# Reading the interface between a minibinder and a phage tail tube protein

The starting design is a 63-residue minibinder with three helices, set against a phage tail tube protein from Novosphingobium.

Target sequence: MATDAIIGMGAAVSLDNASGTLTLLGEPITITLPNPQVADVEATHFGSPNRRREYIAGLIEDGEVTFGFNYVPGGPVDVLIMAAIEDGEARTMQVDIPRKGTTPYRFTFEVIVKGWEKAIPIDDRLTATLTARVTGPVTAAEVAP

Starting binder sequence: QNHDGFDPLEALRRAENAESDDEVIRLFEEAHRRIKGEPGANQVPLFFMEILQRQYQREQQQQ

Modelled complex:
């Protein structure tokens, strides 16, 4: 039985197993999200409200998230993610971000899992990268103590 | 509604420069409330999620 050996940045990511049960995937070593580009903002002439609306509208279509994990081959996480890719159905994802001196702040949203790519670095530590498309609103709140 | 002076890109910029996770969350909750229902609203919380994690990492390295 693979033991969870996740040494993360403190965040915790969970994914619904299609039966409505959130399953902990682990603590990611990386989180990558689309970022607004400050340089792109400077390259446009902001003199009207219409340009701000164009940027906001452009953001709605780039809802992808990428998480890097230490990878444990053949475990229940591996099976869950591959099943999610195969059926292509939306699943609930929950991300808890730790905070100084208090409970985590929790983001909850639905995703379609797009990828689960495994890699072996030169020093033989296994990693895997989860890529998912966000398919609805994101809610967020502090976790109650 | 966009004419009330709120600028989500400026809110993200301020959050990136925030000195504490409390400030990041305050900026997020204001931004999220003010753009809820607008086109593009889904991505603002995702950007704040990344910013909040980076703030945590920064604080861990200062200890």
């Amino acid at each position: 039985m693979a033991t969870d050996a996740i040494i993360g940045m403190g965040a915790a990511v969970s994914l619904d197993n299609a039966s409505g049960t959130l399953t902990l995937l682990g603590e990611p070593i990386t989180i990558t999200l689309p970022n607004p580009q400050v340089a792109d903002v400077e390259a446009t002439h902001f003199g009207s409200p219409n340009r701000r609306r164009e940027y906001i509208a452009g953001l709605i279509e780039d809802g992808e998230v990428t998480f890097g994990f230490n990878y444990v081959p053949g475990g229940p996480v591996d099976v869950l993610i591959m099943a999610a890719i195969e059926d292509g159905e939306a699943r609930t994802m929950q991300v808890d971000i730790p905070r100084k001196g208090t409970t985590p702040y929790r983001f909850t949203f639905e995703v379609i899992v797009k990828g689960w790519e495994k890699a072996i670095p030169i020093d033989d530590r296994l990693t895997a990268t989860l890529t998912a498309r966000v398919t609805g609103p994101v809610t967020a709140a502090e976790v109650a103590p | 509604q966009n004419h009330d002076g709120f600028d989500p890109l400026e809110a993200l910029r301020r959050a990136e420069n925030a000195e504490s996770d409390d400030e990041v969350i305050r900026l997020f909750e204001e931004a999220h409330r003010r753009i809820k229902g607008e086109p593009g609203a889904n991505q603002v919380p995702l950007f704040f999620m990344e910013i909040l994690q980076r703030q945590y990492q920064r604080e861990q390295q200062q200890q």

The binder's third helix supplies most of the interface, laying L46, M49 and L52 across a hydrophobic surface that includes the target's L33, V95, I97, F107, F109 and V138. From the second helix, I25, F28 and E29 gather around the target's Y105, while the first helix touches the target's V41 through L9.

Every structure and binding outcome here is a computer prediction, not a measurement. Each variant is made from, and compared with, the baseline, meaning the best design up to that point. Substitutions always refer to the binder.

## D21Q

Is D21Q likely to improve, impair or maintain binding? It likely improves it.

In the second helix, D21 lies against the target's R99 and hydrogen bonds to the backbone of its K100. Glutamine stays against R99 but bonds to the backbone of the target's P98 instead. Its longer, neutral side chain can donate a hydrogen bond, which may suit this loop better. D21Q enters the baseline.

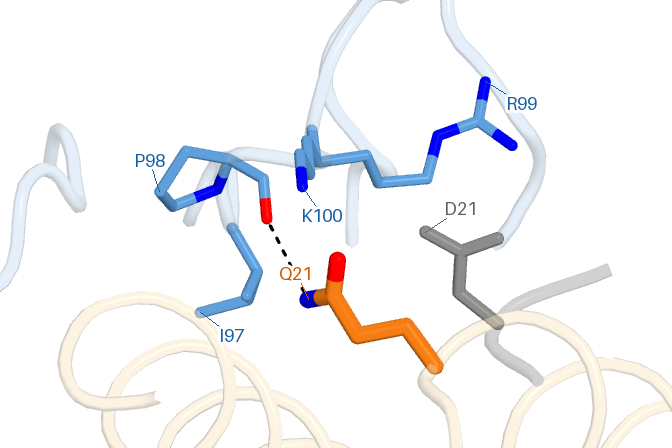
D21Q beside the target's P98, R99 and K100, with the old side chain in gray, the new one in orange and target residues in blue. In every panel, a dashed line is a polar contact in that particular model; the description keeps to bonds found in a majority of the models.

## Q21I and E29Y

If we swap in Q21I and E29Y, does the binder hold the target any differently? Yes, its predicted hold is far weaker.

Isoleucine still touches the target's R99, but its side chain cannot hydrogen bond to P98. Y29 keeps the glutamate's bond to the target's Y105. The pose shifts, and the binder's M49 leaves the target's I97. The lost bond is a plausible cause, though tyrosine's bulk could also matter. Neither substitution is kept.

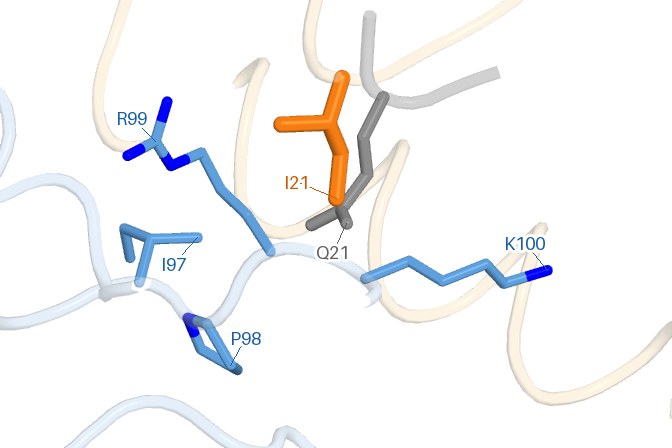
Q21I beside the target's P98, R99 and K100.

## M49N and E50D

Do M49N and E50D give better predicted affinity than the baseline has? No, far poorer.

Before the change, M49 lies against the target's V95, I97 and F107, and E50 against its L33. The variant has no reliable placement, so its contacts cannot be read. Both replacements are short and polar, probably a poor match for this greasy surface. The baseline stands.

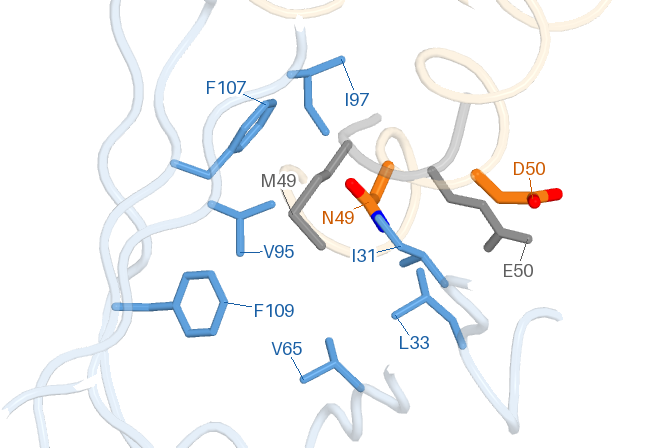
M49N and E50D, laid onto the earlier pose, near the target's L33, V95, I97 and F107.

## P8W, I25Y and Q43H

Would a variant with P8W, I25Y and Q43H bind less well than the baseline? Yes, it is predicted to bind far less well.

In the baseline, P8 makes no lasting contact, I25 rests on the target's R99 and Y105, and Q43 on its G63. With three rings introduced, no convincing pose emerges. Crowding at position 25 is one possibility, but the effects cannot be separated, and the set is dropped.

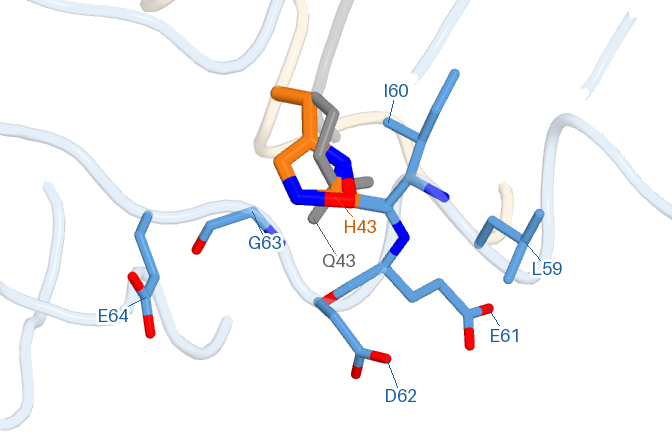
Q43H near the target's I60, E61 and G63.

## D7K

Should we expect D7K to strengthen binding, weaken it or leave it alone? It likely leaves it about the same.

D7, in the loop before the first helix, only grazes the target's E42. Reversing the charge might seem attractive, but lysine finds no steady partner. The pose shifts without evident benefit, and D7 stays.

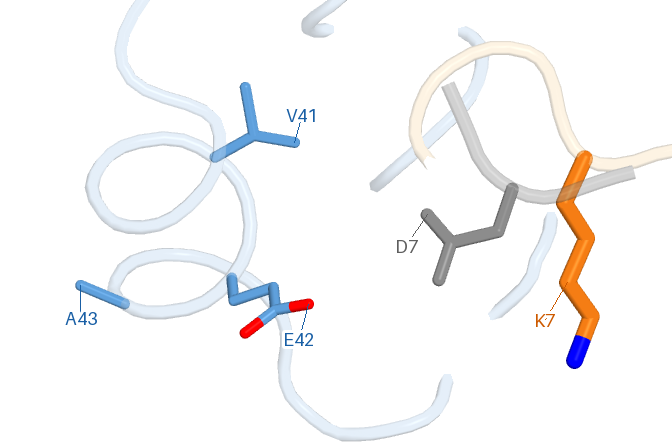
D7K near the target's V41, E42 and A43.

## F28Y, Q43H and E50V

With F28Y, Q43H and E50V in place, does the binder's grip change? Yes, it is predicted to hold on better.

Y28 keeps a ring against the target's Y105 and A140, loses touch with F107 in this pose, and adds a hydrogen bond to the A140 backbone. Where Q43 touched only the target's G63, histidine also meets I60 and V134 and bonds to the backbones of I60 and G136. V50 keeps the contact with the target's L33, now without a charge beside that leucine.

Any of these could contribute, and all three join the baseline. Q43H also appeared in a much poorer variant, a reminder that a group's outcome says little about each member.

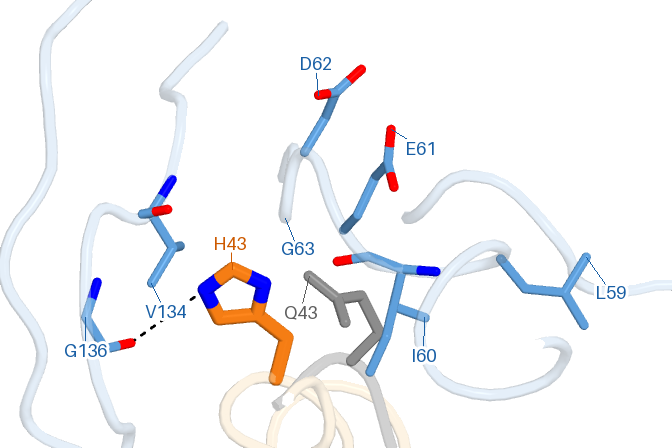
Q43H among the target's I60, G63, V134 and G136.

## I25V and Q63Y

Do I25V and Q63Y raise the predicted affinity above the baseline's? No, it falls a long way.

Valine, one carbon smaller than isoleucine, keeps the target's Y105 but loses R99. At the binder's tail, Q63 brushed the target's K100, and tyrosine finds no regular contact. The pose shifts, and the binder's Y28 loses its bond to the target's A140. Reduced packing at position 25 may unsettle the second helix, though Q63Y cannot be excluded. Both are discarded.

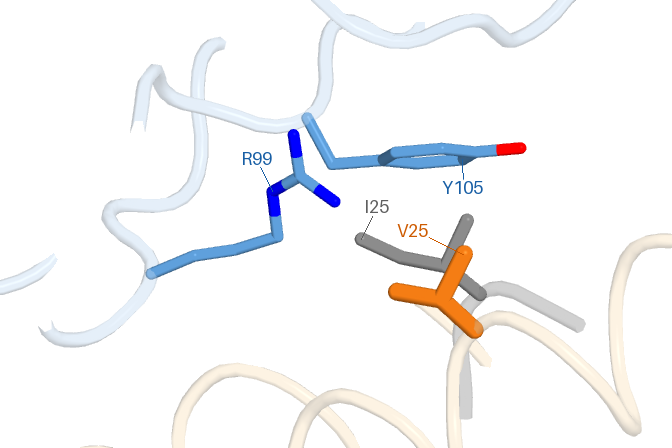
I25V beside the target's R99 and Y105.

## L9D and Q60F

Would the L9D and Q60F variant be a weaker binder than the baseline? Yes, much weaker in the prediction.

The binder's L9 had rested on the target's V38, V41 and I56, while Q60, late in the third helix, hardly reached the target's M1 and K100. The variant cannot be placed with confidence. It trades a hydrophobic contact for a charge and adds a ring at the periphery, but which matters is unresolved. The baseline is unchanged.

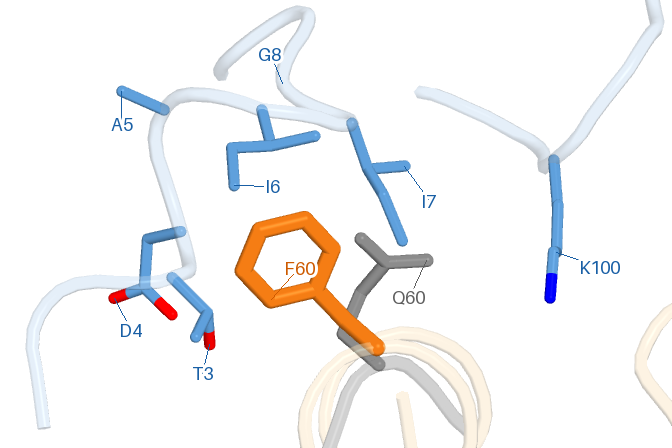
Q60F near the target's N-terminal residues T3 to G8 and its K100.

## D7L and P45Y

Are D7L and P45Y likely to help, harm or preserve binding? They likely help.

L7 only skims the target's R53, where aspartate had no steady contact. Y45 lies on the target's V138, as proline did. Nearby, the binder's N42 gains hydrogen bonds to the backbones of the target's G136 and V138, although a few packing contacts elsewhere disappear. Replacing proline may let the start of the third helix settle differently, but neither substitution is tested alone. Both are carried forward.

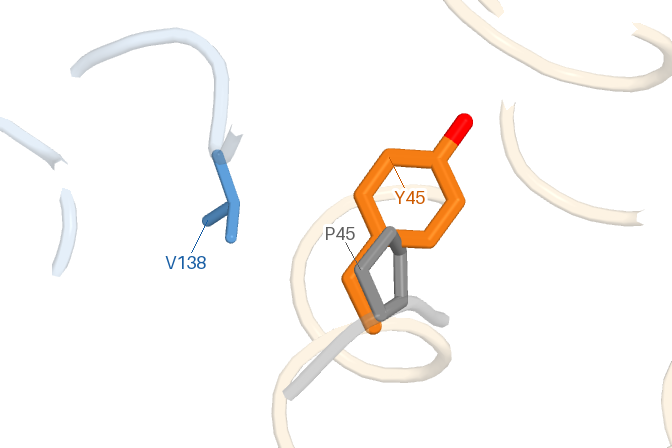
P45Y against the target's V138.

## Y28N

If we swap in Y28N, does the binder hold on any differently? Yes, its modelled hold weakens.

In this baseline, Y28 lies against the target's Y105, F107 and A140 and bonds to the A140 backbone. Asparagine gives up all of that for a hydrogen bond to Y105. Because this is a lone substitution, we can infer that a small polar group does not make up for the ring. Y28 stays.

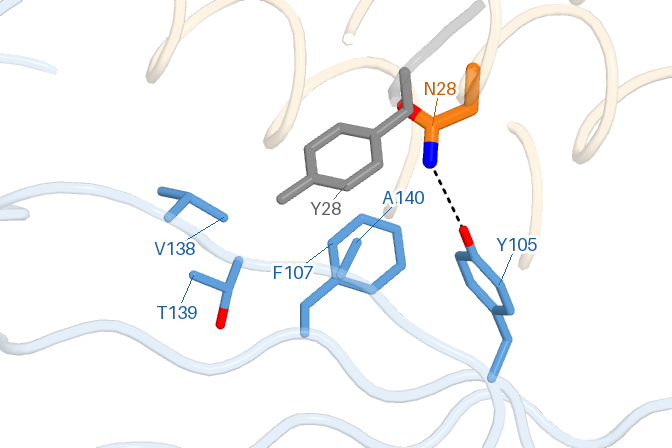
Y28N beside the target's Y105, F107 and A140.

## M49L

Does M49L bring better predicted affinity than the baseline's? No, about equal.

Leucine keeps methionine's contacts with the target's V95, I97 and F107 and also reaches I31, while the binder's L52 loses F107. Set beside the variant containing M49N, this suggests that hydrophobic bulk matters more here than methionine's exact shape. With no clear gain, M49 remains.

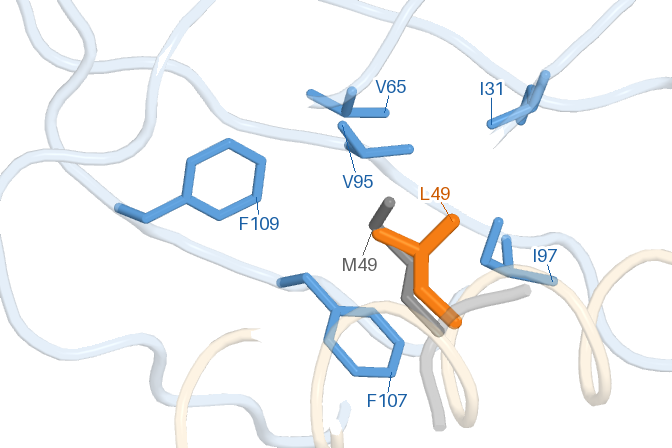
M49L among the target's I31, V95, I97 and F107.

## D4E, L9E and E10A

Would D4E, L9E and E10A together leave the binder less able to bind? No, it is expected to bind about as well.

Positions 4 and 10 have no steady contact before or after. E9 gives up leucine's packing on the target's V41, E42 and I56 at no apparent cost. That contact therefore seems dispensable in this baseline, which cautions against blaming the earlier L9D and Q60F result simply on losing leucine. None of the three is adopted.

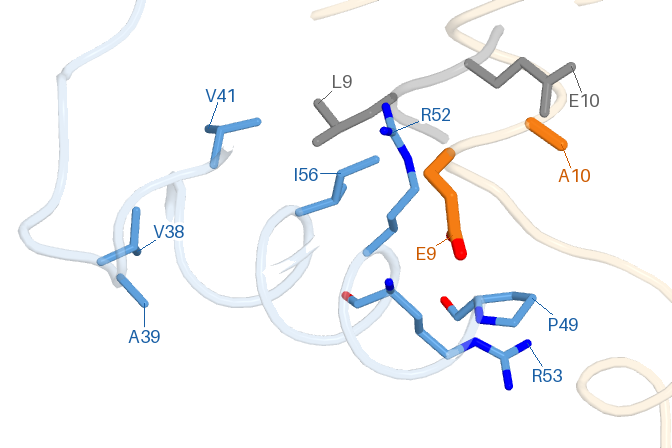
L9E and E10A near the target's V38, V41 and I56.

## F6I and E10Q

Will F6I and E10Q improve, impair or maintain binding? They likely impair it.

Neither position, in the opening loop or the first helix, holds a contact with the target in either design. Elsewhere, the binder's H43 moves from the target's I60 to L59. The contacts do not really explain the decline, and the pair is set aside.

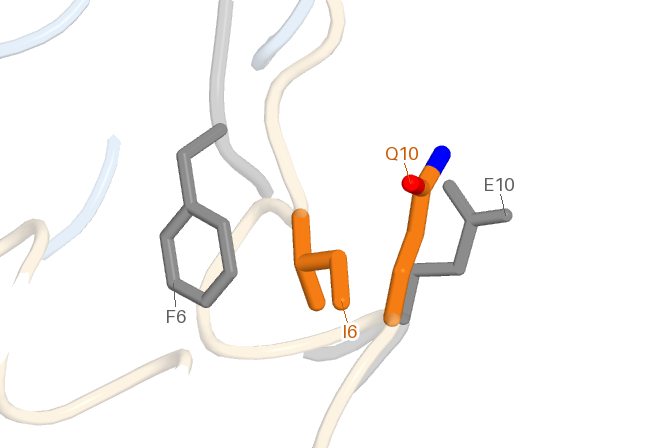
F6I and E10Q, with the old binder laid onto the new pose and no target residue close enough to draw.

## Q21W and L52Y

Does swapping in Q21W and L52Y alter the binder's hold? Yes, it is predicted to loosen greatly.

Tryptophan stays on the target's R99 but, like isoleucine earlier, loses the bond to the P98 backbone. In the third helix, Y52 meets the same target residues as leucine: I97, Y105 and F107. The pose shifts and the binder's Y28 leaves F107, so crowding may add to the missing bond. Neither is retained.

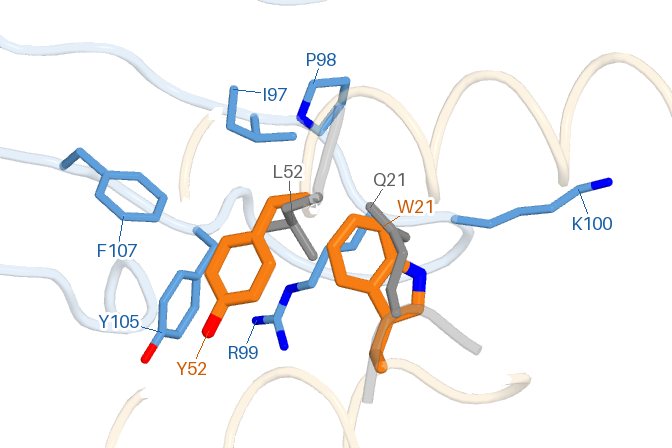
L52Y and Q21W near the target's I97, P98, R99, Y105 and F107.

## D4E

Does D4E alone improve on the baseline's predicted affinity? No, the two are about level.

The substitution lengthens an acidic side chain in the opening loop, and neither form engages the target consistently. This agrees with the earlier neutral variant containing D4E. D4 stays.

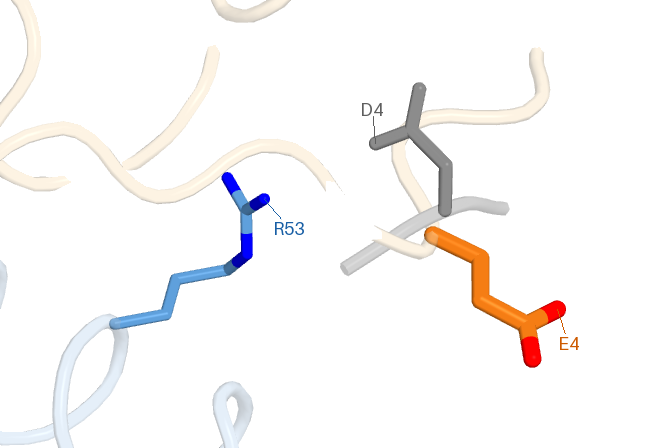
D4E near the target's R53.

## I25F, E29V and F48K

Would a variant carrying I25F, E29V and F48K bind less well? Yes, far less well, by prediction.

In the baseline, I25 presses on the target's Y105, E29 hydrogen bonds to it, and F48, in the third helix, just reaches the target's F107. No trustworthy pose remains. Valine cannot supply the side-chain bond, phenylalanine may crowd Y105, and lysine puts a charge by a hydrophobic surface. Any could be responsible, and all are left behind.

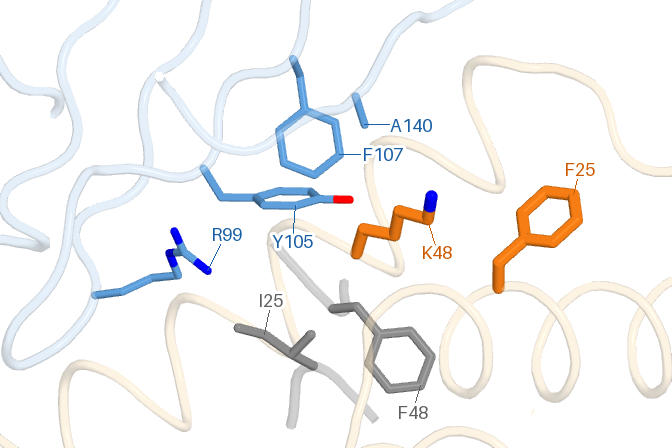
F48K and I25F near the target's R99, Y105, F107 and A140.

## L7D and H32S

Are L7D and H32S likely to raise, lower or maintain binding strength? They likely maintain it.

Aspartate returns to position 7 and forms a salt bridge with the target's R52, where leucine only skimmed R53. In the second helix, the shorter S32 loses histidine's bond to the backbone of the target's V138. The changes may cancel, or both may matter little. The baseline stands.

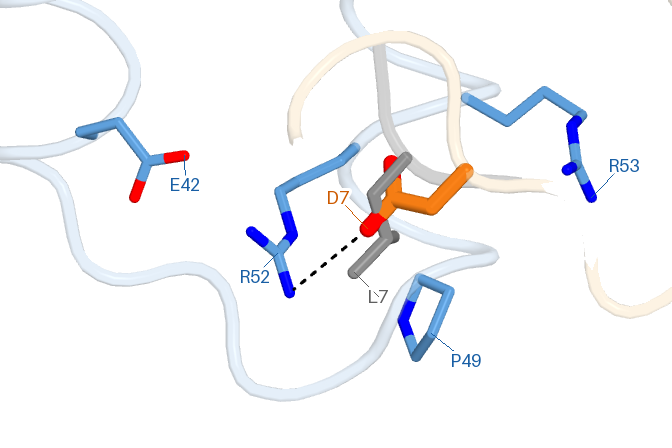
L7D near the target's R52 and R53.

## N2S, F47L and Y56E

If N2S, F47L and Y56E go in, is the target held any differently? Yes, far more weakly in the prediction.

Position 2 stays clear of the target. In the third helix, L47 keeps the target's L33 but loses V38, and E56 keeps the target's P98 but loses R99. The pose shifts, parting the binder's M49 from the target's I97. The two rings may brace this helix, though their roles are not separated. The variant is dropped.

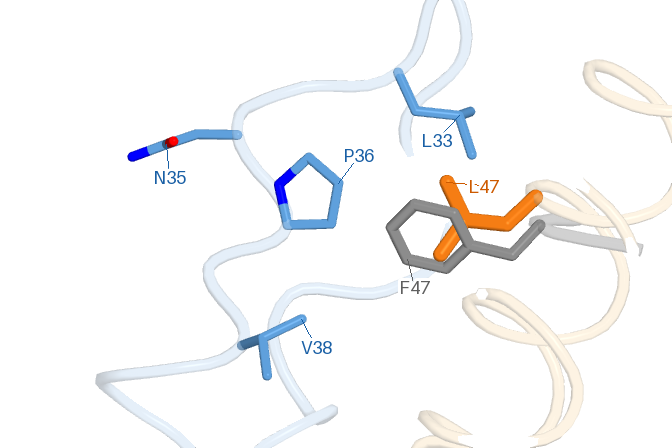
F47L beside the target's L33, P36 and V38.

## P39W and G40I

Do P39W and G40I give higher predicted affinity than the baseline has? No, lower.

Both residues, in the loop before the third helix, originally graze the target around A57. W39 makes no steady contact, while I40 packs on the target's I56 and I60. That added packing does not explain a decline; perhaps the turn depends on proline's rigidity or glycine's flexibility. Neither is kept.

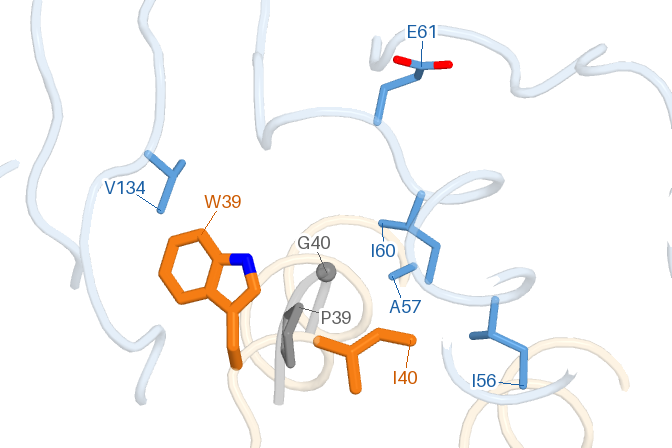
G40I and P39W near the target's I56, A57 and I60.

## The resulting design

The best design overall carries D7L, D21Q, F28Y, Q43H, P45Y and E50V. It is predicted to bind far better than the starting design, with a confidently modelled interface.

Final binder sequence: QNHDGFLPLEALRRAENAESQDEVIRLYEEAHRRIKGEPGANHVYLFFMVILQRQYQREQQQQ

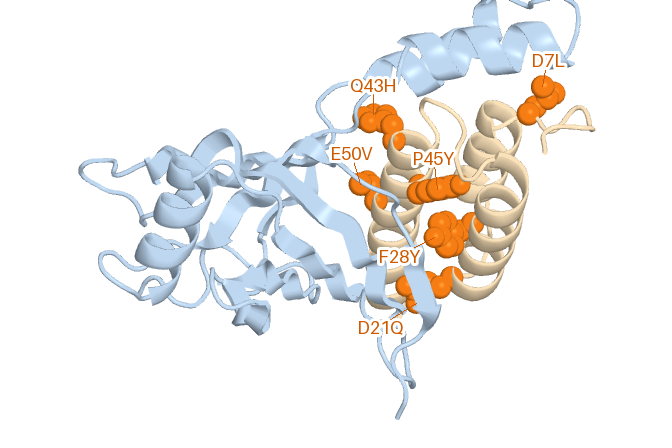
The whole final complex, with the target in pale blue, the binder in pale orange and side chains that differ from the start as orange spheres.

## What this target wants from a binder

The predictions favor a hydrophobic third-helix face, with L46, F47, M49, V50 and L52 covering the target's L33, V95, I97, F107 and V138. Leucine serves about as well as methionine at binder position 49. At the ends of this face, the favored design sets N42, H43 and Y45 near the target's I60, G136 and V138, and Y56 against its P98 and R99.

On the second helix, they favor glutamine at 21, bonding to the target's P98 backbone, and tyrosine at 28, combining ring packing with a bond to the target's A140 backbone. These two have support from single substitutions. I25 and E29 also seem worth preserving around the target's Y105, although every variant that changes them changes something else too.

The predictions argue against short polar residues on the hydrophobic face and, more tentatively, against extra bulk at binder positions 21, 25 and 52 or in the loop at 39 and 40. Charge changes near the binder's N-terminus offer no clear gain. What they favor is well-fitted hydrophobic packing, edged by hydrogen bonds to the target's backbone.